Engineer: The target is a limonene-1,2-epoxide hydrolase from Sinobacterium, possibly just one domain, and the binder is a nanobody. Both are numbered sequentially, without an antibody numbering scheme.

Target: MIDRVKAPECVENIALVKDFIAAIMRNEKAEILAFFAEQACYHNIPMEPRQGREEIWQELSIIHSLASAIDWQLHHIGSGEGGCVFTERSDRYQVRGQWVSFKVMGIFEIVDGRIMHWRDYFDLQQCMQQLS

Starting nanobody: EVQLVESGGGLVQPGGSLRLSCAASGYDFSRNVYGWYRQAPGKGREFVAAITSGGTTLYADSVKGRFTISRDNSKNTVYLQMNSLRAEDTAVYYCAAPAGSSPIIAYWGQGTQVTVSS

Folding the sequences together gives this model.
Amino acid sequence: MIDRVKAPECVENIALVKDFIAAIMRNEKAEILAFFAEQACYHNIPMEPRQGREEIWQELSIIHSLASAIDWQLHHIGSGEGGCVFTERSDRYQVRGQWVSFKVMGIFEIVDGRIMHWRDYFDLQQCMQQLS
Amino acid sequence: EVQLVESGGGLVQPGGSLRLSCAASGYDFSRNVYGWYRQAPGKGREFVAAITSGGTTLYADSVKGRFTISRDNSKNTVYLQMNSLRAEDTAVYYCAAPAGSSPIIAYWGQGTQVTVSS
């Protein structure tokens, strides 16, 4: 049986993820990395996972250096059992003078006020077709 | 430093075949996704095919059934086998890779010309 998450923890974790999305858009390394547990795992599901803050930043820094603007549009957010947070987003980036937009469903698993696991689900071909 | 170097382009008659190669260096080849894109004169680049680290293949509708992408991790090489070539396949073909686990393309090869004409 999956235990139910208490309302204050659900509210706190949703706020944490909203703050994280804002930090992504501000694109500041120290601010972004402070959201992660030291052993956190970031996994774009069609791709290989990244383990630990250093690998996560290596991943995030690439798009953040290529993009002149980052506009993550949060359409829906909610919480599930165990305090995980689900998001439906359009992650928009201005890359080489053009806006591209990726439709993403994400889950964030929060431990001790930090992101421990982050998985993003998306259609890889749809994304790659926009990058032409 | 990542480098992608294409080869195998050339002139071929309609209905013919070519095999393109992309040698990758300076990169953890086995953990990455690779793609092929093409650009006809006066047109934007368009997606052709991709292969994931796990071997899943993706194809544009215009090339399904005619083109096959594959990879050889021991040679750090990606291939595009192009069969039943048509005049509309004439383009510069580019190998492409994301720099990490994002689908955003960070690295492009110089391109190799494929010309399909009689």
């Amino acid at each position: 049986m999956i235990d139910r998450v208490k309302a204050p923890e659900c509210v706190e974790n949703i706020a944490l993820v909203k703050d994280f999305i804002a930090a992504i858009m501000r694109n500041e390394k120290a601010e972004i990395l402070a959201f992660f547990a030291e052993q956190a795992c970031y996994h774009n599901i069609p791709m290989e996972p990244r383990q630990g803050r250093e690998e996560i930043w290596q991943e995030l820094s690439i798009i953040h250096s290529l993009a002149s603007a980052i506009d993550w549009q949060l359409h829906h957010i909610g919480s599930g059992e165990g305090g995980c947070v689900f998001t439906e987003r359009s992650d928009r980036y201005q890359v080489r003078g053009q806006w591209v937009s990726f439709k993403v469903m994400g889950i964030f698993e929060i431990v001790d006020g930090r992101i421990m696991h982050w998985r993003d689900y998306f259609d890889l071909q749809q994304c790659m077709q926009q990058l032409s | 430093e990542v480098q992608l170097v294409e080869s195998g382009g050339g002139l071929v008659q309609p209905g013919g075949s070519l095999r393109l190669s992309c040698a990758a260096s300076g990169y953890d080849f086995s953990r990455n996704v690779y793609g092929w894109y093409r650009q006809a004169p006066g047109k934007g680049r368009e997606f052709v095919a991709a292969i994931t680290s796990g071997g899943t293949t993706l194809y544009a509708d215009s090339v399904k059934g005619r083109f096959t992408i594959s990879r050889d991790n021991s040679k750090n090489t990606v291939y595009l086998q192009m069969n039943s070539l048509r005049a509309e396949d004439t383009a510069v073909y580019y190998c492409a890779a994301p720099a990490g686990s994002s689908p955003i393309i960070a690295y492009w090869g110089q391109g190799t010309q494929v010309t399909v004409s009689s």

What is the site like?

Analyst: It combines hydrophobic target residues, such as M47, I63, F102, M128 and L131, with polar ones, including N44, E48, R50 and E59. All structures and binding changes here are computed, with nothing measured in the lab. Each mutant is compared with the reference, the best design so far.

Engineer: What happens with the nanobody's G35P in CDR1, plus S101L and I104S in CDR3?

Analyst: Predicted binding is weaker. P35 rests against the target's M128, but L101 trades hydrogen bonds to N44 and E59 for contact with Y42, and S104 leaves I63 and F102 for V100. Either loss could matter.

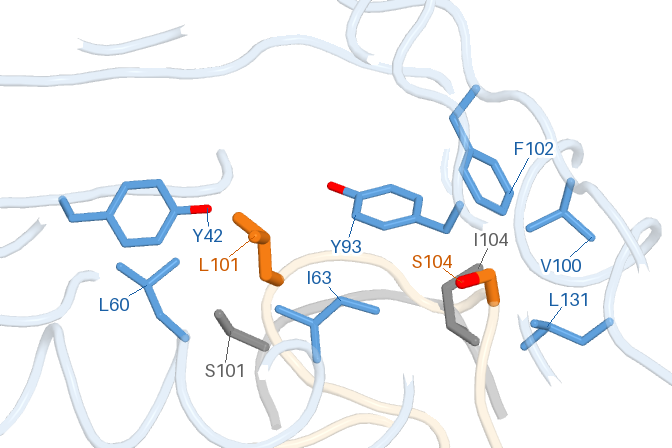
S101L and I104S near the target's Y42, I63 and F102, with the old binder overlaid on the new pose, old side chains gray, new ones orange and target residues blue. In every panel, a dashed line is a polar contact in that particular model; some don't hold up in repeat predictions, and the text doesn't count them.

Engineer: And A99P, S101N and S102T, all in CDR3?

Analyst: This mutant is predicted to bind more tightly and becomes the reference. P99 keeps alanine's contact with the target's I62 and may stiffen the loop. N101 retains backbone hydrogen bonds to N44 and E59, and swaps serine's side-chain bond to E59 for one to the E48 backbone. T102 packs against the target's F102, where serine only grazed its neighbors. The credit can't be divided among them.

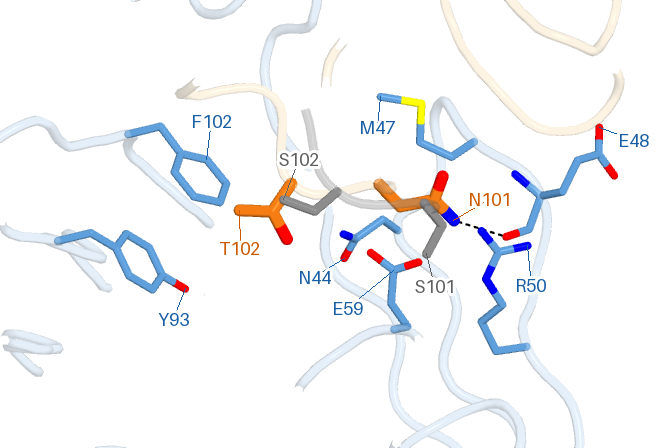
S101N and S102T with the target's N44, E48, E59 and F102.

Engineer: What about L58I in CDR2?

Analyst: Predicted binding is essentially unchanged, so the reference stays. Both residues lie against the target's L124 and Q125, which seem indifferent to where the side chain branches.

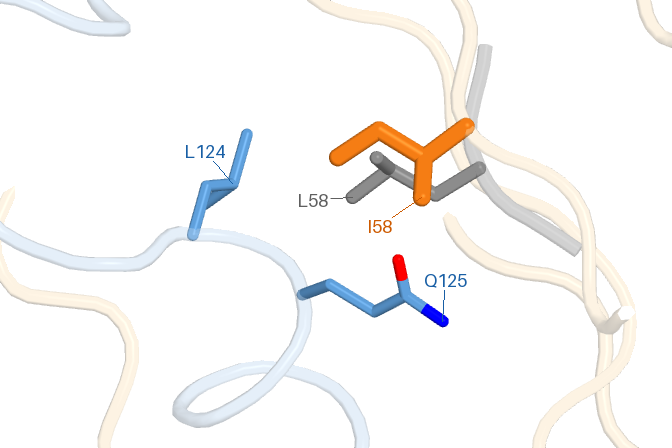
L58I beside the target's L124 and Q125.

Engineer: How do P99L, N101T and I104Y fare in CDR3?

Analyst: The mutant is predicted to bind more weakly. L99 still touches the target's I62, but T101 keeps hydrogen bonds only to E59, losing N44 and E48. Y104 holds I63, Y93 and F102 while giving up V100 and a backbone bond to S132. The loop may be less well anchored.

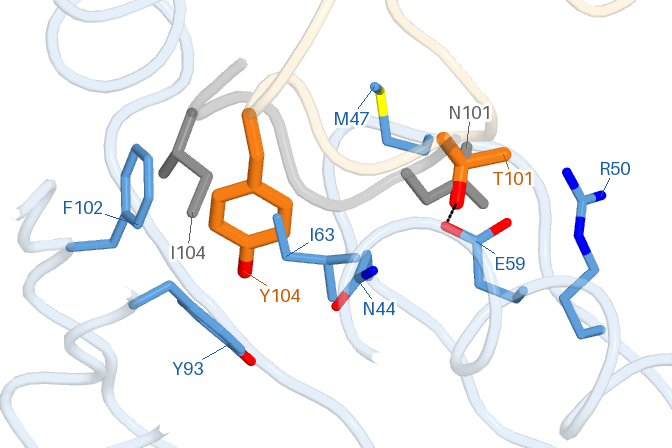
I104Y and N101T among the target's N44, E59, I63, Y93 and F102.

Engineer: And D28G in CDR1?

Analyst: It makes no real difference to predicted binding. Neither residue touches the target steadily, and contacts gained and lost elsewhere appear to balance.

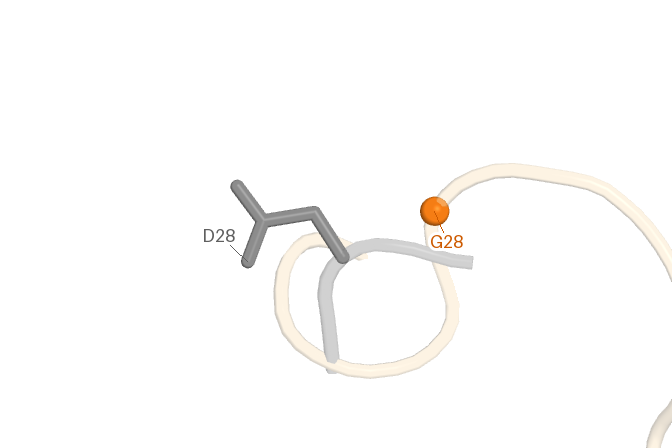
D28G, with no target residue close enough to draw.

Engineer: What about R31S in CDR1, A50V in CDR2 and P103L in CDR3?

Analyst: Predicted binding stays about level. S31 sheds arginine's salt bridge to the target's E55, but also its closeness to the like-charged R50. V50 still meets M128. L103 keeps M47 and C127, exchanging F122 and L124 for F102. These may be tolerated swaps or offsetting ones.

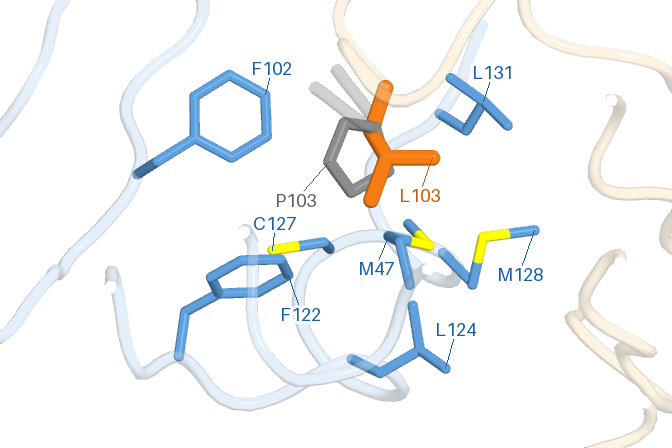
P103L amid the target's M47, F102, F122, L124 and C127.

Engineer: How about G54Y in CDR2, with N101Y and T102Q in CDR3?

Analyst: Predicted binding is weaker, despite new contacts. Y54 hydrogen-bonds to the target's H43 and the M47 backbone, where glycine barely reached E48, and Q102 adds a bond to Y93. Y101 keeps the backbone bonds to N44 and E59 but loses asparagine's link to E48. That loss or the added bulk may be costly, though the contacts don't settle it.

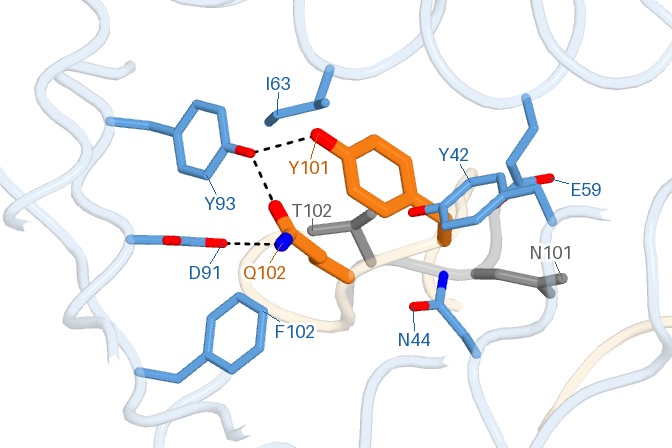
N101Y and T102Q near the target's Y42, N44, E59 and Y93.

Engineer: And G35F in CDR1, with G100H and I105F in CDR3?

Analyst: Predicted binding is far weaker, and no reliable pose emerges. In the reference, G35 skims the target's M128, G100 skims E59 and I62, and I105 sits against I63, L66 and V95. Rings may crowd these places or distort the nanobody, but that is conjecture.

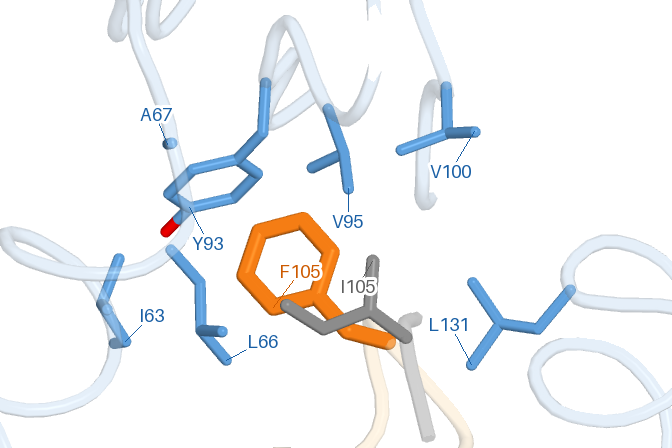
I105F with the target's I63, L66 and V95.

Engineer: What does A106G do in CDR3?

Analyst: It is predicted to bind much more weakly. Alanine packs against the target's L131 and shares a backbone hydrogen bond with S132, while glycine makes no lasting contact. The nanobody's Y37 and P98 also lose L131. The methyl group probably helps both by packing and by restraining the backbone.

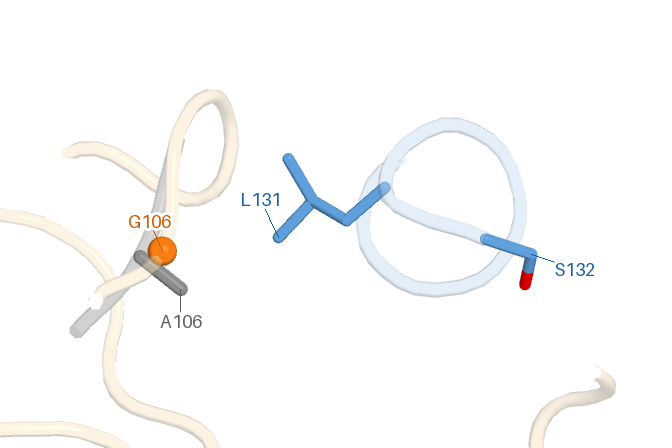
A106G beside the target's L131 and S132.

Engineer: What about L58S in CDR2, with P98R and I105R in CDR3?

Analyst: Predicted binding is much weaker. S58 keeps the target's L124 but loses Q125. R98 lies against M128 and L131, as proline did, and R105 retains L66 but loses I63 and V95. Placing charges against these greasy surfaces is a plausible cause, since it means shedding water with no salt bridge in return.

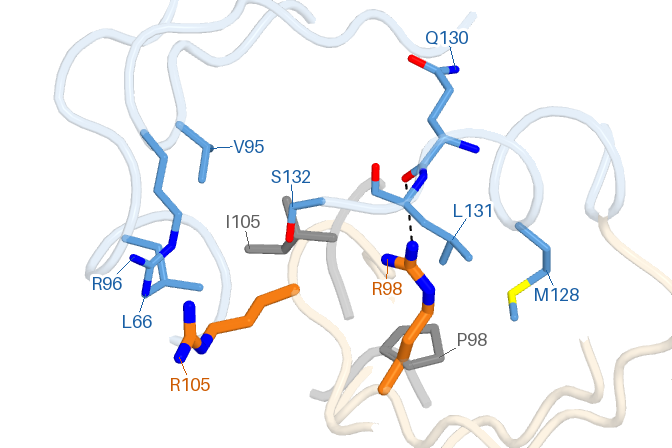
I105R and P98R near the target's L66, V95, M128 and L131.

Engineer: And N32R in CDR1?

Analyst: Predicted binding is stronger, making this the reference. Neither residue contacts the target steadily, so there is no direct explanation. The neighboring R31 stops pressing against the target's R50, which might ease repulsion.

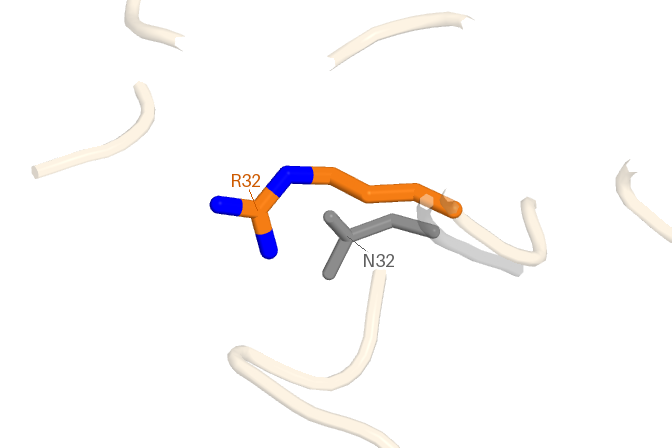
N32R, with no target residue within drawing range.

Engineer: What happens with T102G in CDR3?

Analyst: The mutant is predicted to bind far more weakly, and its pose shifts. Threonine packs against the target's I63 and F102, whereas glycine only brushes F102. The nanobody's N101 also loses its backbone bond to N44, suggesting that threonine both fills space and positions the loop.

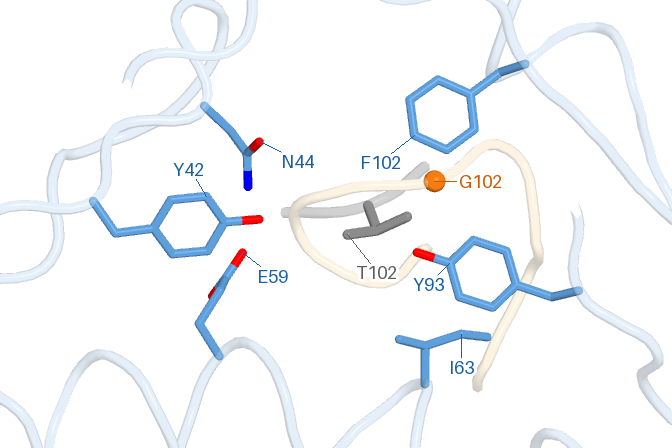
T102G with the target's N44, I63 and F102.

Engineer: How about V33L in CDR1, with G54S and L58I in CDR2?

Analyst: This one is predicted to bind more tightly and is the new reference. L33 keeps valine's contacts with the target's M47 and M128 and also reaches L124. S54 has no steady contact, and I58 keeps L124 and Q125. The framework's Y37 and R45 now engage S132. Since L58I was neutral earlier, leucine's longer reach is a reasonable but unproven explanation.

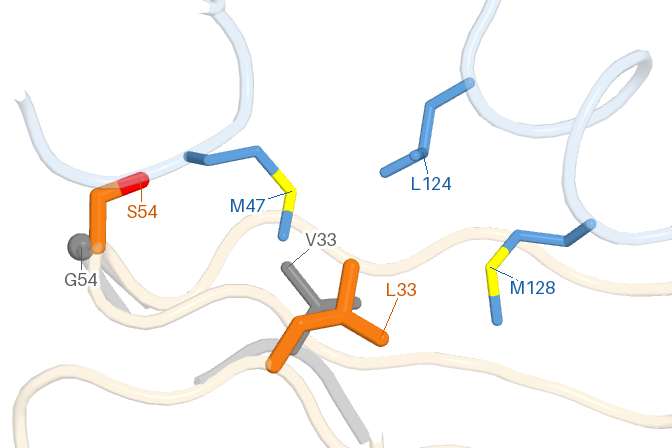
V33L and G54S, with the target's M47, L124 and M128.

Engineer: And N101R in CDR3?

Analyst: Predicted binding is weaker. The backbone bonds to the target's N44 and E59 survive, but asparagine's bond to the E48 backbone goes. Arginine also brings its positive charge close to R50, so the nearby glutamates don't appear to make this a good home for it.

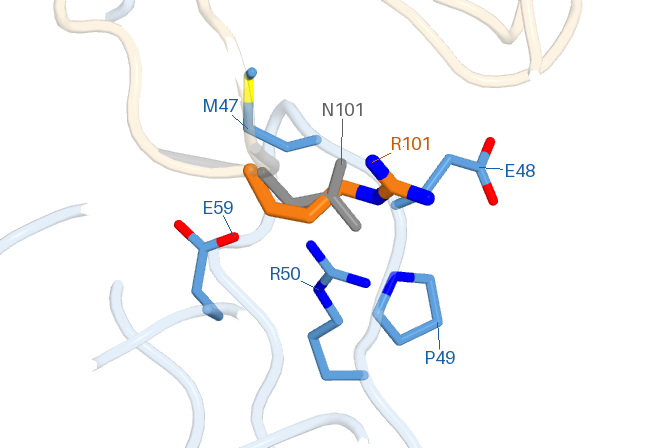
N101R among the target's E48, R50 and E59.

Engineer: What about L33V in CDR1, with N101S and T102S in CDR3?

Analyst: Predicted binding is far weaker, and the pose moves. V33 loses the target's L124. S101 bonds to E59 and Y93 but abandons N44 and E48, while S102 lacks the hydrogen bonds that threonine makes to N44 and E59 in this reference. These reversions support the earlier changes as a group, without singling one out.

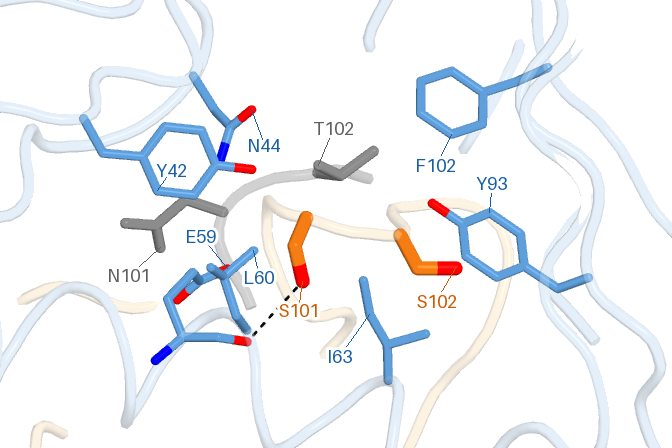
N101S and T102S near the target's N44, E59 and Y93, with the old binder overlaid on the new pose.

Engineer: Which design is best overall?

Analyst: The one carrying N32R, V33L, G54S, L58I, A99P, S101N and S102T. It is predicted to bind far more tightly than the start, with a confidently modelled interface.

Final nanobody: EVQLVESGGGLVQPGGSLRLSCAASGYDFSRRLYGWYRQAPGKGREFVAAITSSGTTIYADSVKGRFTISRDNSKNTVYLQMNSLRAEDTAVYYCAAPPGNTPIIAYWGQGTQVTVSS

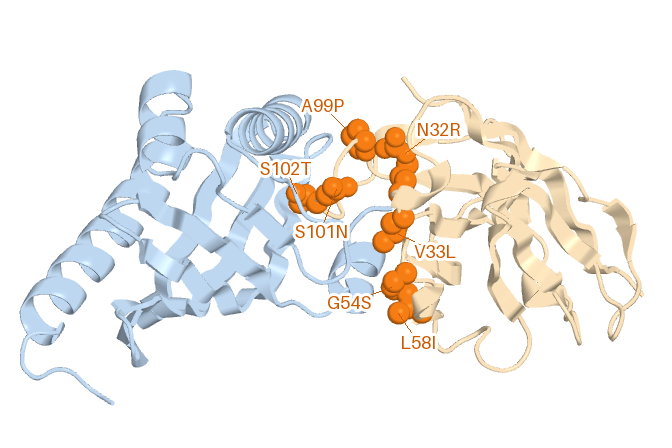
The whole final complex, with the target pale blue, the binder pale orange and side chains that differ from the start as orange spheres.

Engineer: So what does this target want from a binder?

Analyst: The predictions favor a CDR3 with a compact polar anchor: N101 and T102, hydrogen-bonding to the target's N44, E48 and E59. Around it they favor nonpolar side chains, with P99 on the target's I62 and L66, position 103 near C127, I104 against Y93 and F102, I105 against M128 and L131, and alanine at 106.

Outside CDR3, they favor L33 spanning the target's M47, L124 and M128, leucine or isoleucine at 58, and R32, for unclear reasons. The framework's Y37, R45 and F47 contact the target's stretch from M128 to S132.

They most clearly disfavor glycine at the nanobody's 102 or 106 and arginine at 101. On evidence from combined mutations only, they also argue against arginine at 98 and 105 and rings at 35, 100 and 105.